A minibinder for adenylate kinase

The target, adenylate kinase from Gammaproteobacteria: MSSGKFVSDDIVLKLVSKKITSSDCKNGFILDGFPRNLSQATSLDSLLNNLNLSIEYVFLIDVPADLIIKRCVGRITCNTCGKIENEYFSDFREGDKCGEGIFVKRADDNEETVSNRLKVYAEQTEPIIDFYKEKGVLHRIIGGEDGPQRLTDEIITIIKN

The starting binder, 91 residues long: QRIFIYSFPFSASSGSLSRPRIVIFLQPFPDEYDDEEDAFELARTAILLIRGYDDDDEEATARLYETERDDDFVYGYFEIDGEEPPYQRFR

Predicted starting complex, target first:
Amino acid sequence: MSSGKFVSDDIVLKLVSKKITSSDCKNGFILDGFPRNLSQATSLDSLLNNLNLSIEYVFLIDVPADLIIKRCVGRITCNTCGKIENEYFSDFREGDKCGEGIFVKRADDNEETVSNRLKVYAEQTEPIIDFYKEKGVLHRIIGGEDGPQRLTDEIITIIKN
Amino acid sequence: QRIFIYSFPFSASSGSLSRPRIVIFLQPFPDEYDDEEDAFELARTAILLIRGYDDDDEEATARLYETERDDDFVYGYFEIDGEEPPYQRFR
């Protein structure tokens, strides 16, 4: 939590509203990371309804918790250029050279911290899932280690049907 | 944690009567680079399919152009290779 960054749902919605109603978004848009709770989901729905717009697809990317933990815990970052690699999914290791720097680990990329954040995410997301299920636009996609091709295949099936 | 907003590109060939298409991705930690790259690939796939490209069209690709990033937001747009939006062609 960054200091002074507890932005109210009203302020976040105003910023999202400004962008999605701009000419840049006249042909549509993709949102990721919003809504984050039920209040935001219902406010977004009201905004879109007032504009005679509707959400076509909500893709729930349902990634196993242990995979999310590996993605965070194994993360290493180049301390000069910011390149990110992962010790579980590559041959890169902490201390490896990356240009003029080395790969380092973030202090908060530990299992306890990541597990707690994941728990909060799940608690906030469950009511959003129910909300979009009721509207008939929710599509669950199961994420895994088999790479993006399987996720792509599921999106293809959903959109082509 | 950031909010990502990507606009759909203009399509002169298929979109003259099209309604705006709106897609939401719900996923944990979308602002982490590993998760962010996976999200980009999913969004790229969704845009291509929504615009009518087949899943096996080897010539159709989409490229993300990030225009702005701060602590709270990432903004960008997709450009589909092989499409020439009027304003993009004359730049």
């Amino acid at each position: 939590m960054s200091s002074g960054k507890f932005v109210s749902d009203d302020i976040v919605l105003k910023l999202v509203s400004k962008k999605i109603t701009s000419s840049d978004c006249k042909n549509g848009f993709i949102l990721d990371g919003f809504p984050r709770n039920l209040s935001q989901a219902t406010s977004l729905d009201s905004l879109l309804n007032n504009l005679n717009l509707s959400i076509e697809y909500v893709f729930l990317i349902d990634v196993p918790a242990d995979l999310i933990i590996k993605r965070c815990v194994g993360r290493i970052t180049c301390n000069t250029c910011g390149k990110i690699e992962n010790e579980y999914f590559s041959d890169f290791r902490e201390g490896d050279k990356c240009g003029e720097g080395i790969f380092v680990k973030r202090a908060d990329d530990n299992e306890e911290t990541v597990s707690n954040r994941l728990k909060v995410y799940a608690e906030q997301t469950e009511p959003i899932i129910d909300f979009y299920k009721e509207k008939g636009v929710l599509h669950r996609i199961i994420g895994g280690e088999d790479g993006p091709q399987r996720l792509t295949d599921e999106i293809i099936t959903i959109i082509k049907n | 944690q950031r909010i990502f907003i990507y606009s759909f590109p203009f399509s002169a060939s298929s979109g003259s009567l099209s309604r705006p298409r709106i897609v939401i991705f719900l996923q944990p930690f979308p602002d982490e680079y590993d998760d962010e790259e996976d999200a980009f690939e999913l969004a790229r796939t969704a845009i291509l399919l929504i615009r009518g490209y087949d899943d096996d069209d080897e010539e159709a690709t989409a490229r993300l152009y990030e225009t702005e990033r701060d602590d709270d937001f990432v903004y960008g747009y997709f450009e589909i290779d092989g499409e020439e939006p009027p304003y993009q062609r004359f730049r």

At the site, binder residues 21 to 26 form a strand that pairs with target Phe29 and Leu31 on one side and target Glu56 to Ile61 on the other. The binder's first strand pairs with target Ile30 and Asp32, and its helix lies against the target's C-terminal helix. All structures and effects on binding described here are computed predictions, not measurements. Each design changes the parent, the best binder so far; residues belong to the binder unless assigned to the target.

The first design makes Asp55Arg and Tyr75Leu. Asp55 contacts target Ile156 and forms a salt bridge with target Lys160, while Tyr75 rests on target Lys19. The predicted effect is negative. Arg55 pairs with target Asp153 instead and Leu75 meets target Leu15, apparently a poor exchange.

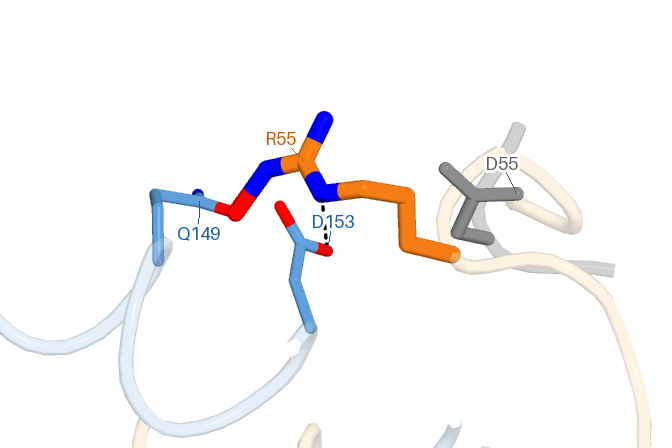
Asp55Arg near target Gln149 and Asp153, with the old binder overlaid on the new pose, the old side chain gray, the new orange and target residues blue. Dashes in these pictures mark polar contacts in a single prediction; the discussion ignores those that don't recur across predictions.

Next come Ile5Gln, Arg21His, Phe29Thr and, outside the interface, Asp71Glu. Ile5 touches target Lys19 and Leu31, Arg21 pairs with target Glu56, and loop residue Phe29 lies against target Ile68, Arg117 and Leu118. The predicted effect is strongly negative. The binder shifts, Gln5 makes only glancing contact, His21 loses the salt bridge and Thr29 leaves target Arg117. Lost hydrophobic packing and charge pairing may both contribute.

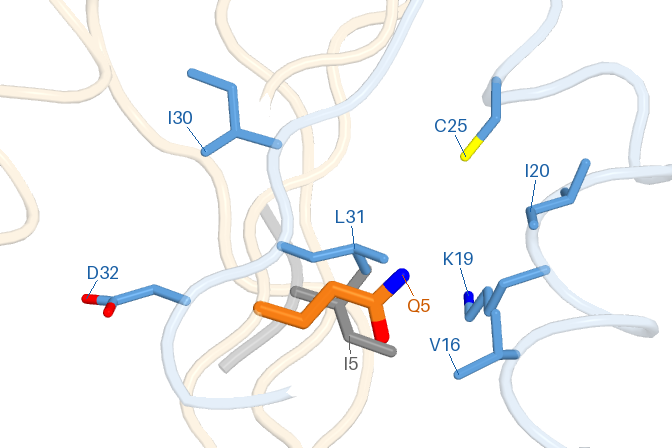
Ile5Gln among target Val16, Lys19 and Leu31.

Pro20His, Phe25Trp, Phe29Asp and Ala39Thr are tried together. Besides the Phe29 patch, they involve Pro20 on target Leu53, Phe25 among target Ile30, Phe59, Ile61 and Ile155, and Ala39 near target Asp32. Here the predicted effect is strongly negative, and the binder cannot be placed reliably. Crowding at 25 or charge at 29 could be responsible.

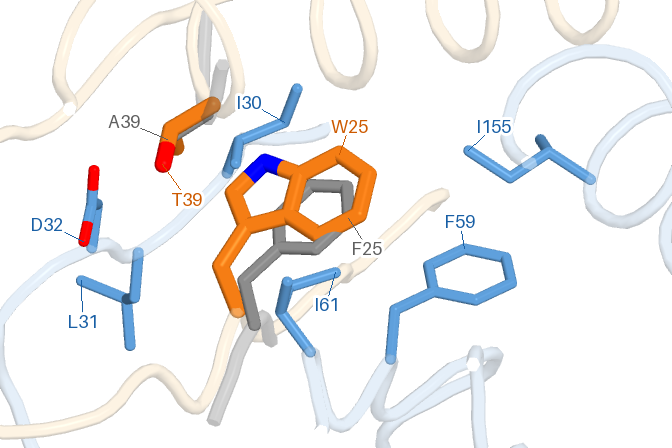
Phe25Trp and Ala39Thr with target Ile30, Asp32 and Phe59.

Ile24Pro accompanies Phe29Tyr in the loop. Ile24 touches target Leu31, Pro35, Ile55 and Val58, and its backbone bonds to target Tyr57 and Phe59. A large negative effect is predicted. The binder relocates, taking Pro24 to target Cys25 and Tyr29 to target Val12 and Arg36. Proline lacks an amide hydrogen, which probably disrupts the original strand pairing.

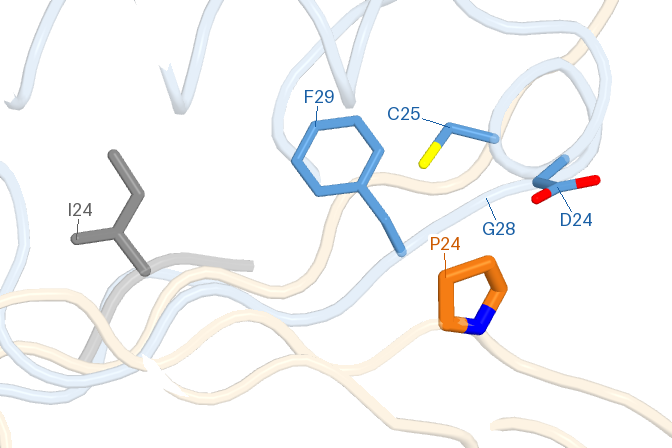
Ile24Pro near target Asp24, Cys25 and Phe29, with the old binder overlaid on the new pose.

Phe4Leu and Ile22Val alter both pairing strands. Phe4 lies on target Asp32, and Ile22 reaches target Phe29, Leu48, Leu53 and Ile55. The predicted effect is positive, and both changes are carried forward. Leu4 preserves its contacts, Val22 gives up target Leu48 and Leu53, and Pro9 gains target Asp24 and Asn27. Smaller side chains may let the strands settle, though the contacts offer no clear explanation.

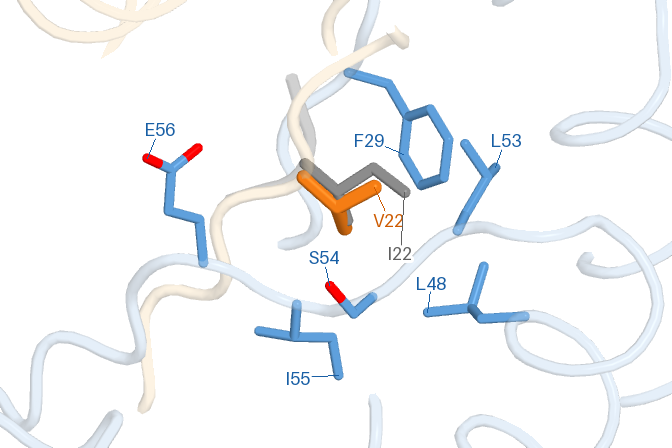
Ile22Val among target Phe29, Leu48, Leu53 and Ile55.

This parent receives Ser7Leu, Phe8Leu, Phe29Met and Asp54Gln. Ser7 bonds to the backbone of target Asp24, Phe8 touches target Asn27 and Gly28, Phe29 now also reaches target Cys72, and Asp54 grazes target Lys160. The predicted effect is sharply negative. Leu7 loses the hydrogen bond, and Met29 leaves target Ile68 and Cys72 for target Tyr121; either loss could matter.

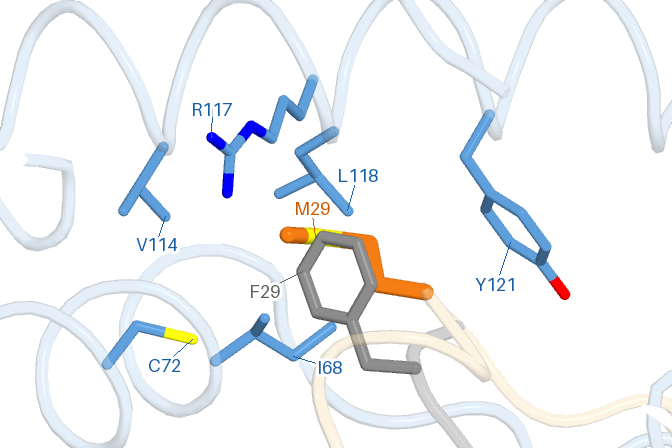
Phe29Met with target Ile68, Cys72, Leu118 and Tyr121.

Another design combines Pro9Lys, Asp34Gln, Glu41Asp and Tyr75Arg, at positions touching target Asn27, Ile84, Pro148 and Lys19, respectively. Its predicted effect is strongly negative. The contacts at 9, 34 and 41 fade. Arg75 forms a salt bridge with target Asp24 but sits close to target Lys19, where repulsion may offset the gain.

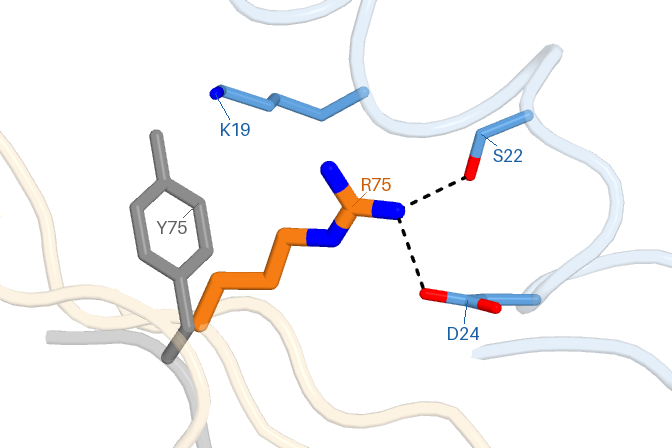
Tyr75Arg beside target Lys19, Ser22 and Asp24.

Leu4Phe, Ile5Pro, Phe25Val and Asp54Glu follow. Leu4 and Ile5 adjoin target Asp32 and Leu31, Phe25 fills its hydrophobic pocket, and Asp54 lies near target Lys160. The predicted effect is about neutral, so the parent stays. Val25 loses packing against target Ile30, Phe59 and Ile155 but bonds to the backbone of target Gly33, while Glu54 pairs with target Lys160. The first strand slides, bringing Arg2 to target Asp32. Gains seem to balance losses.

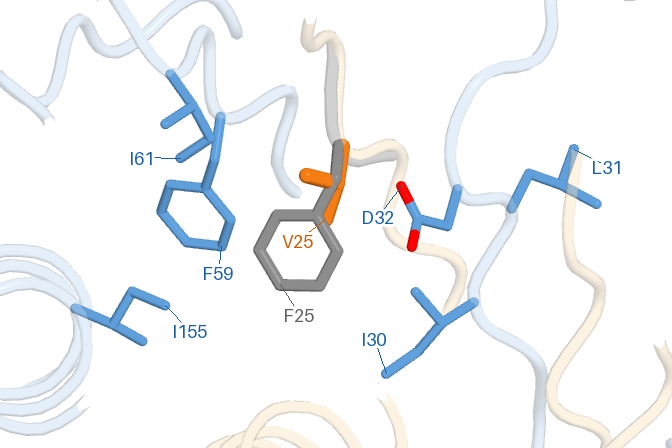
Phe25Val among target Ile30, Phe59, Ile61 and Ile155.

Arg21Phe and Glu41Ala replace the salt-bridge partner of target Glu56 and a helix residue touching target Pro148. A negative effect is predicted. Phe21 keeps its backbone bond and still lies against target Glu56, while Ala41 makes little contact. Leaving that carboxylate without its positive partner is a likely cost.

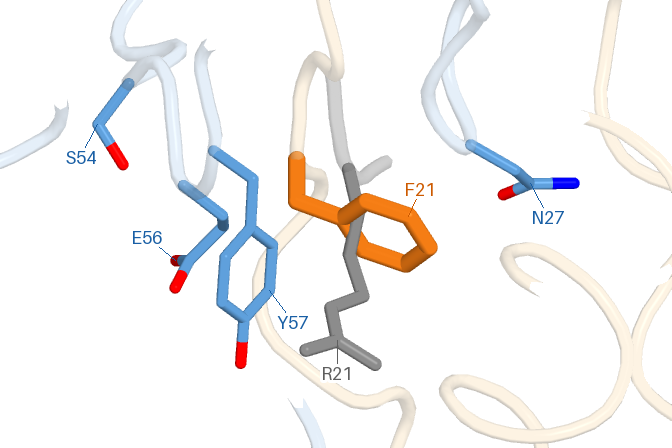
Arg21Phe near target Asn27, Glu56 and Tyr57.

Phe25Leu changes the pocket residue, and Pro28Leu a loop residue against target Ile68, Leu118 and Tyr121. The predicted effect is negative. Leu25 no longer reaches target Ile61 or Ile155, and Leu28 turns toward target Leu60 and Thr125. Since a design with the smaller Val25 was neutral, the rearranged loop may matter as much as pocket filling.

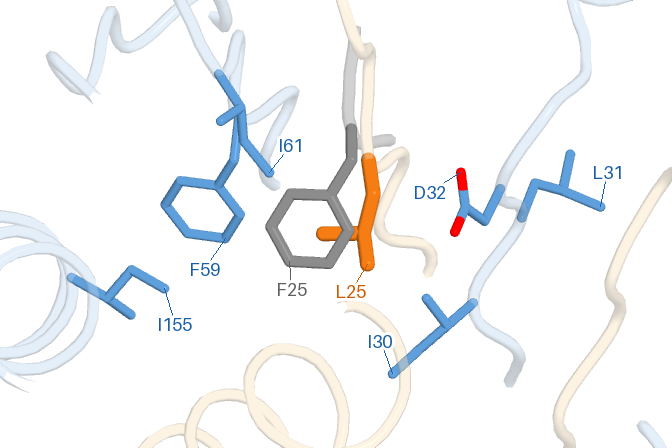
Phe25Leu with target Phe59, Ile61 and Ile155.

Phe8Leu, Phe29Tyr, Glu41Lys and Ile50Leu come together. Phe8 and Ile50 touch target Gly28, Phe29 occupies its patch by target Ile68, and Glu41 meets target Pro148. The predicted effect is strongly negative, with no dependable arrangement of the complex. A hydroxyl may suit that patch poorly, but the cause cannot be isolated.

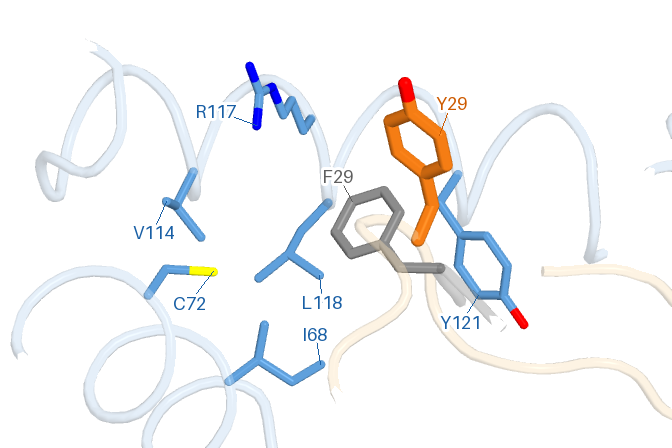
Phe29Tyr with target Ile68, Arg117 and Leu118.

Ile50Met alters the helix contact with target Gly28, while Asp81Asn affects a loop away from the interface. For this pair the predicted effect is negative. Met50 reaches target Tyr57 and Ile159, but Arg21 loses packing against target Glu56. These mixed shifts do not clearly explain the result.

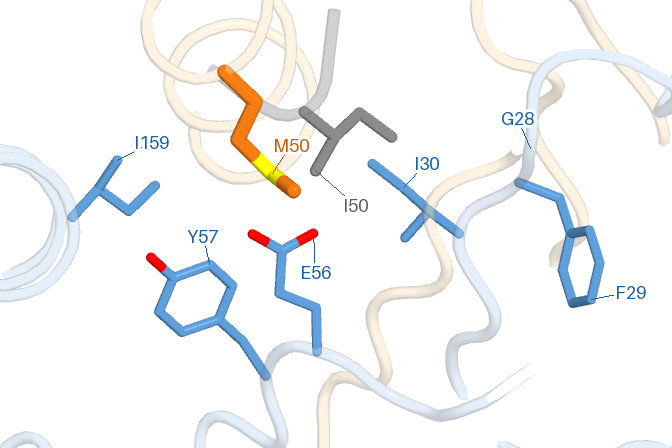
Ile50Met among target Gly28, Tyr57 and Ile159.

Ile24Asp changes the strand residue facing target Leu31, Ile55 and Val58, and Asp31Ser a loop residue with no lasting contact. The predicted effect is large and negative, and the binder's placement becomes uncertain. Burying a carboxylate among hydrophobic side chains is the likeliest cause.

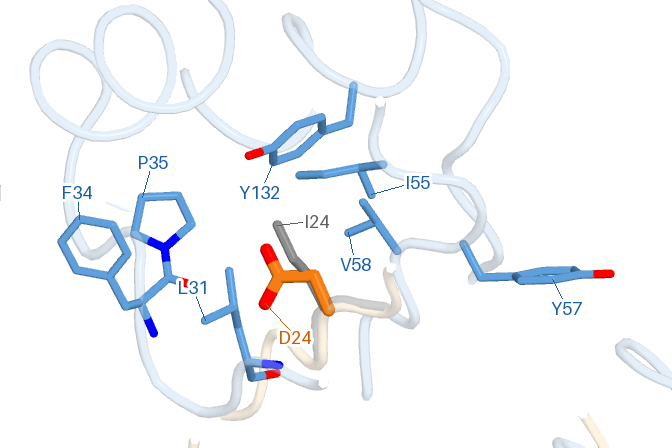
Ile24Asp with target Leu31, Pro35, Ile55 and Val58.

The next changes are Gln1Arg, Phe8Val, Glu41Ala and Leu49Asp. The first three positions contact target Arg36, Asn27 and Pro148, respectively, and Leu49 lies on target Ile156 and Ile159. A strongly negative effect is predicted. Val8 keeps little contact, Ala41 and Asp49 disengage, and Arg1 sits beside target Arg36. Like-charge repulsion and an acid facing a hydrophobic helix probably both hurt.

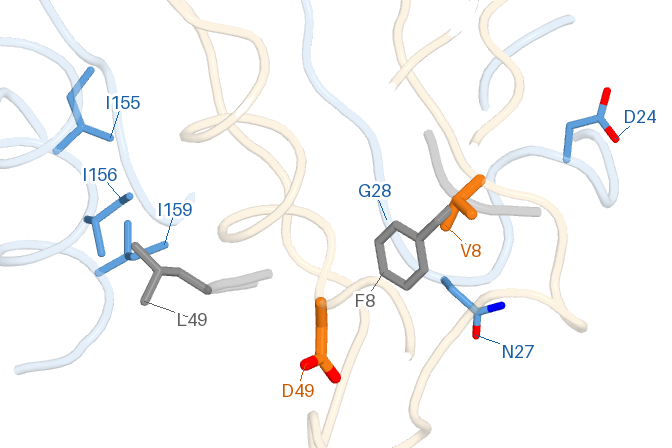
Phe8Val and Leu49Asp with target Asn27, Ile156 and Ile159.

Leu42Phe and Phe73Met exchange hydrophobic side chains. Leu42 contacts target Leu151 and Ile155, and Phe73 covers target Leu15 and Val16. Their predicted effect is negative. Phe42 adds target Thr152, whereas Met73 loses target Val16. Shape, as well as hydrophobicity, seems to count at one or both sites.

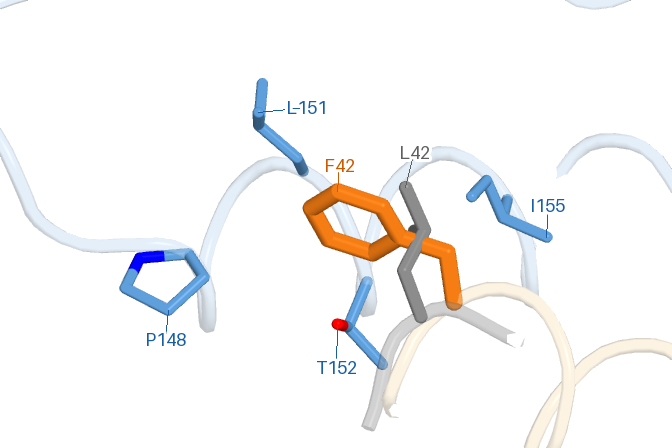
Leu42Phe against target Leu151, Thr152 and Ile155.

Gln1Met, Ala39Arg, Leu49Ala and Glu68Asp form another design. The Gln1 backbone bonds to target Arg36, Leu49 touches target Ile156 and Ile159, and Ala39 and Glu68 have no stable partners. The predicted effect is positive, and this becomes the parent. Arg39 forms a salt bridge with target Asp32, Ala49 keeps its neighbors, and Met1 and Asp68 make no lasting contact. The new charge pair is a plausible contributor, though it is not tested alone.

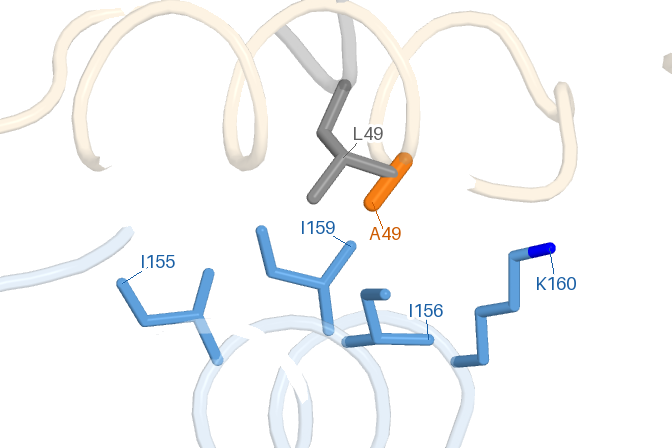
Leu49Ala beside target Ile156 and Ile159.

Phe10Met, Pro20Asp, Glu41Phe and Leu42Asp are then introduced. Phe10 and Glu41 only brush the target, Pro20 touches target Lys26, Asn27 and Leu53, and Leu42 meets target Ile61, Leu151 and Ile155. The predicted effect is heavily negative. Asp20 keeps only target Leu53, and Asp42 withdraws as Phe41 takes over its partners, suggesting that the helix adjusts to avoid burying a charge.

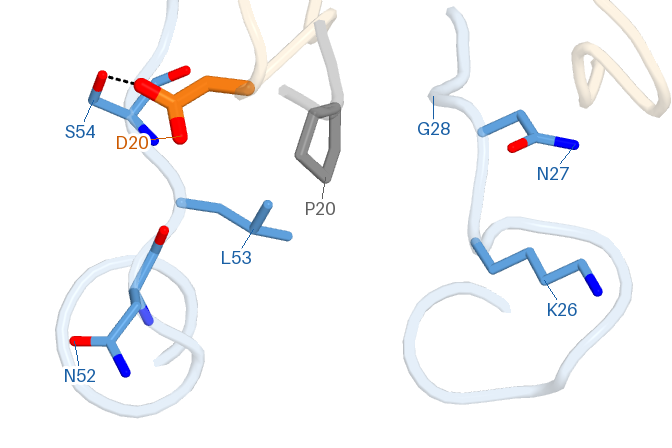
Pro20Asp near target Lys26, Asn27 and Leu53.

Arg39Lys and Tyr75Trp alter the partners of target Asp32 and Lys19. The predicted effect is strongly negative. Lys39 retains the salt bridge without the packing, and Trp75 spreads onto target Leu15, Val16, Phe29 and Leu31. The binder shifts and Leu4 loses its backbone bond to target Asp32, so the larger ring may be displacing the first strand.

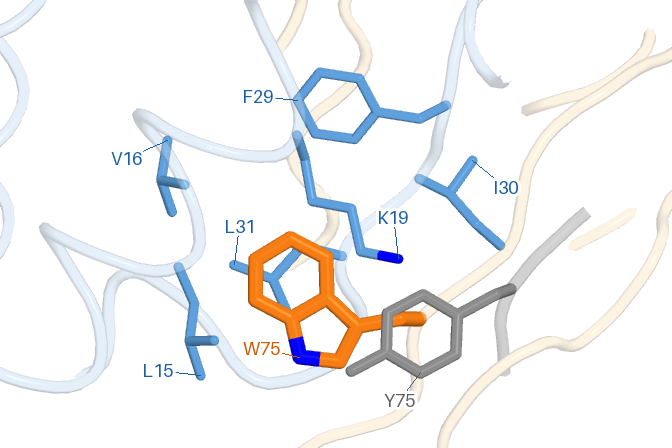
Tyr75Trp among target Leu15, Val16, Lys19 and Leu31.

The best design overall carries Gln1Met, Phe4Leu, Ile22Val, Ala39Arg, Leu49Ala and Glu68Asp: MRILIYSFPFSASSGSLSRPRVVIFLQPFPDEYDDEEDRFELARTAILAIRGYDDDDEEATARLYETDRDDDFVYGYFEIDGEEPPYQRFR

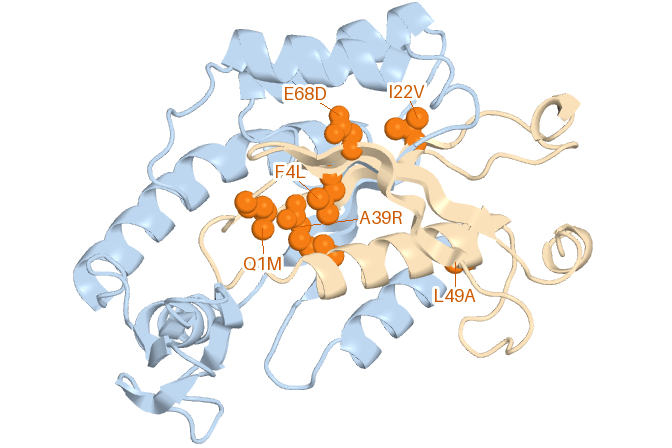
The final complex, with the target pale blue, the binder pale orange and side chains that differ from the start as orange spheres.

The predictions favor a binder that pairs with the target's strands through residues 4 to 6 and 21 to 26, with hydrophobic side chains at 22 to 26. Valine suffices at 22, and isoleucine is preferred to proline or aspartate at 24. Phenylalanine fills the pocket at 25, although valine is tolerated in one combination. Every design that replaces Phe29 fares much worse, though always alongside other changes.

Along the helix, the predictions favor leucine at 42 and a nonpolar residue at 49, where alanine is enough. They also favor arginines at 21 and 39, opposite target Glu56 and Asp32, Phe73 against target Leu15 and Val16, and Tyr75 against target Lys19. Since all changes come in groups, each preference is an inference. The features to avoid appear to be acids facing hydrophobic surfaces, proline within the central strand, positive charge beside target Lys19 or Arg36, and added bulk that disturbs strand pairing.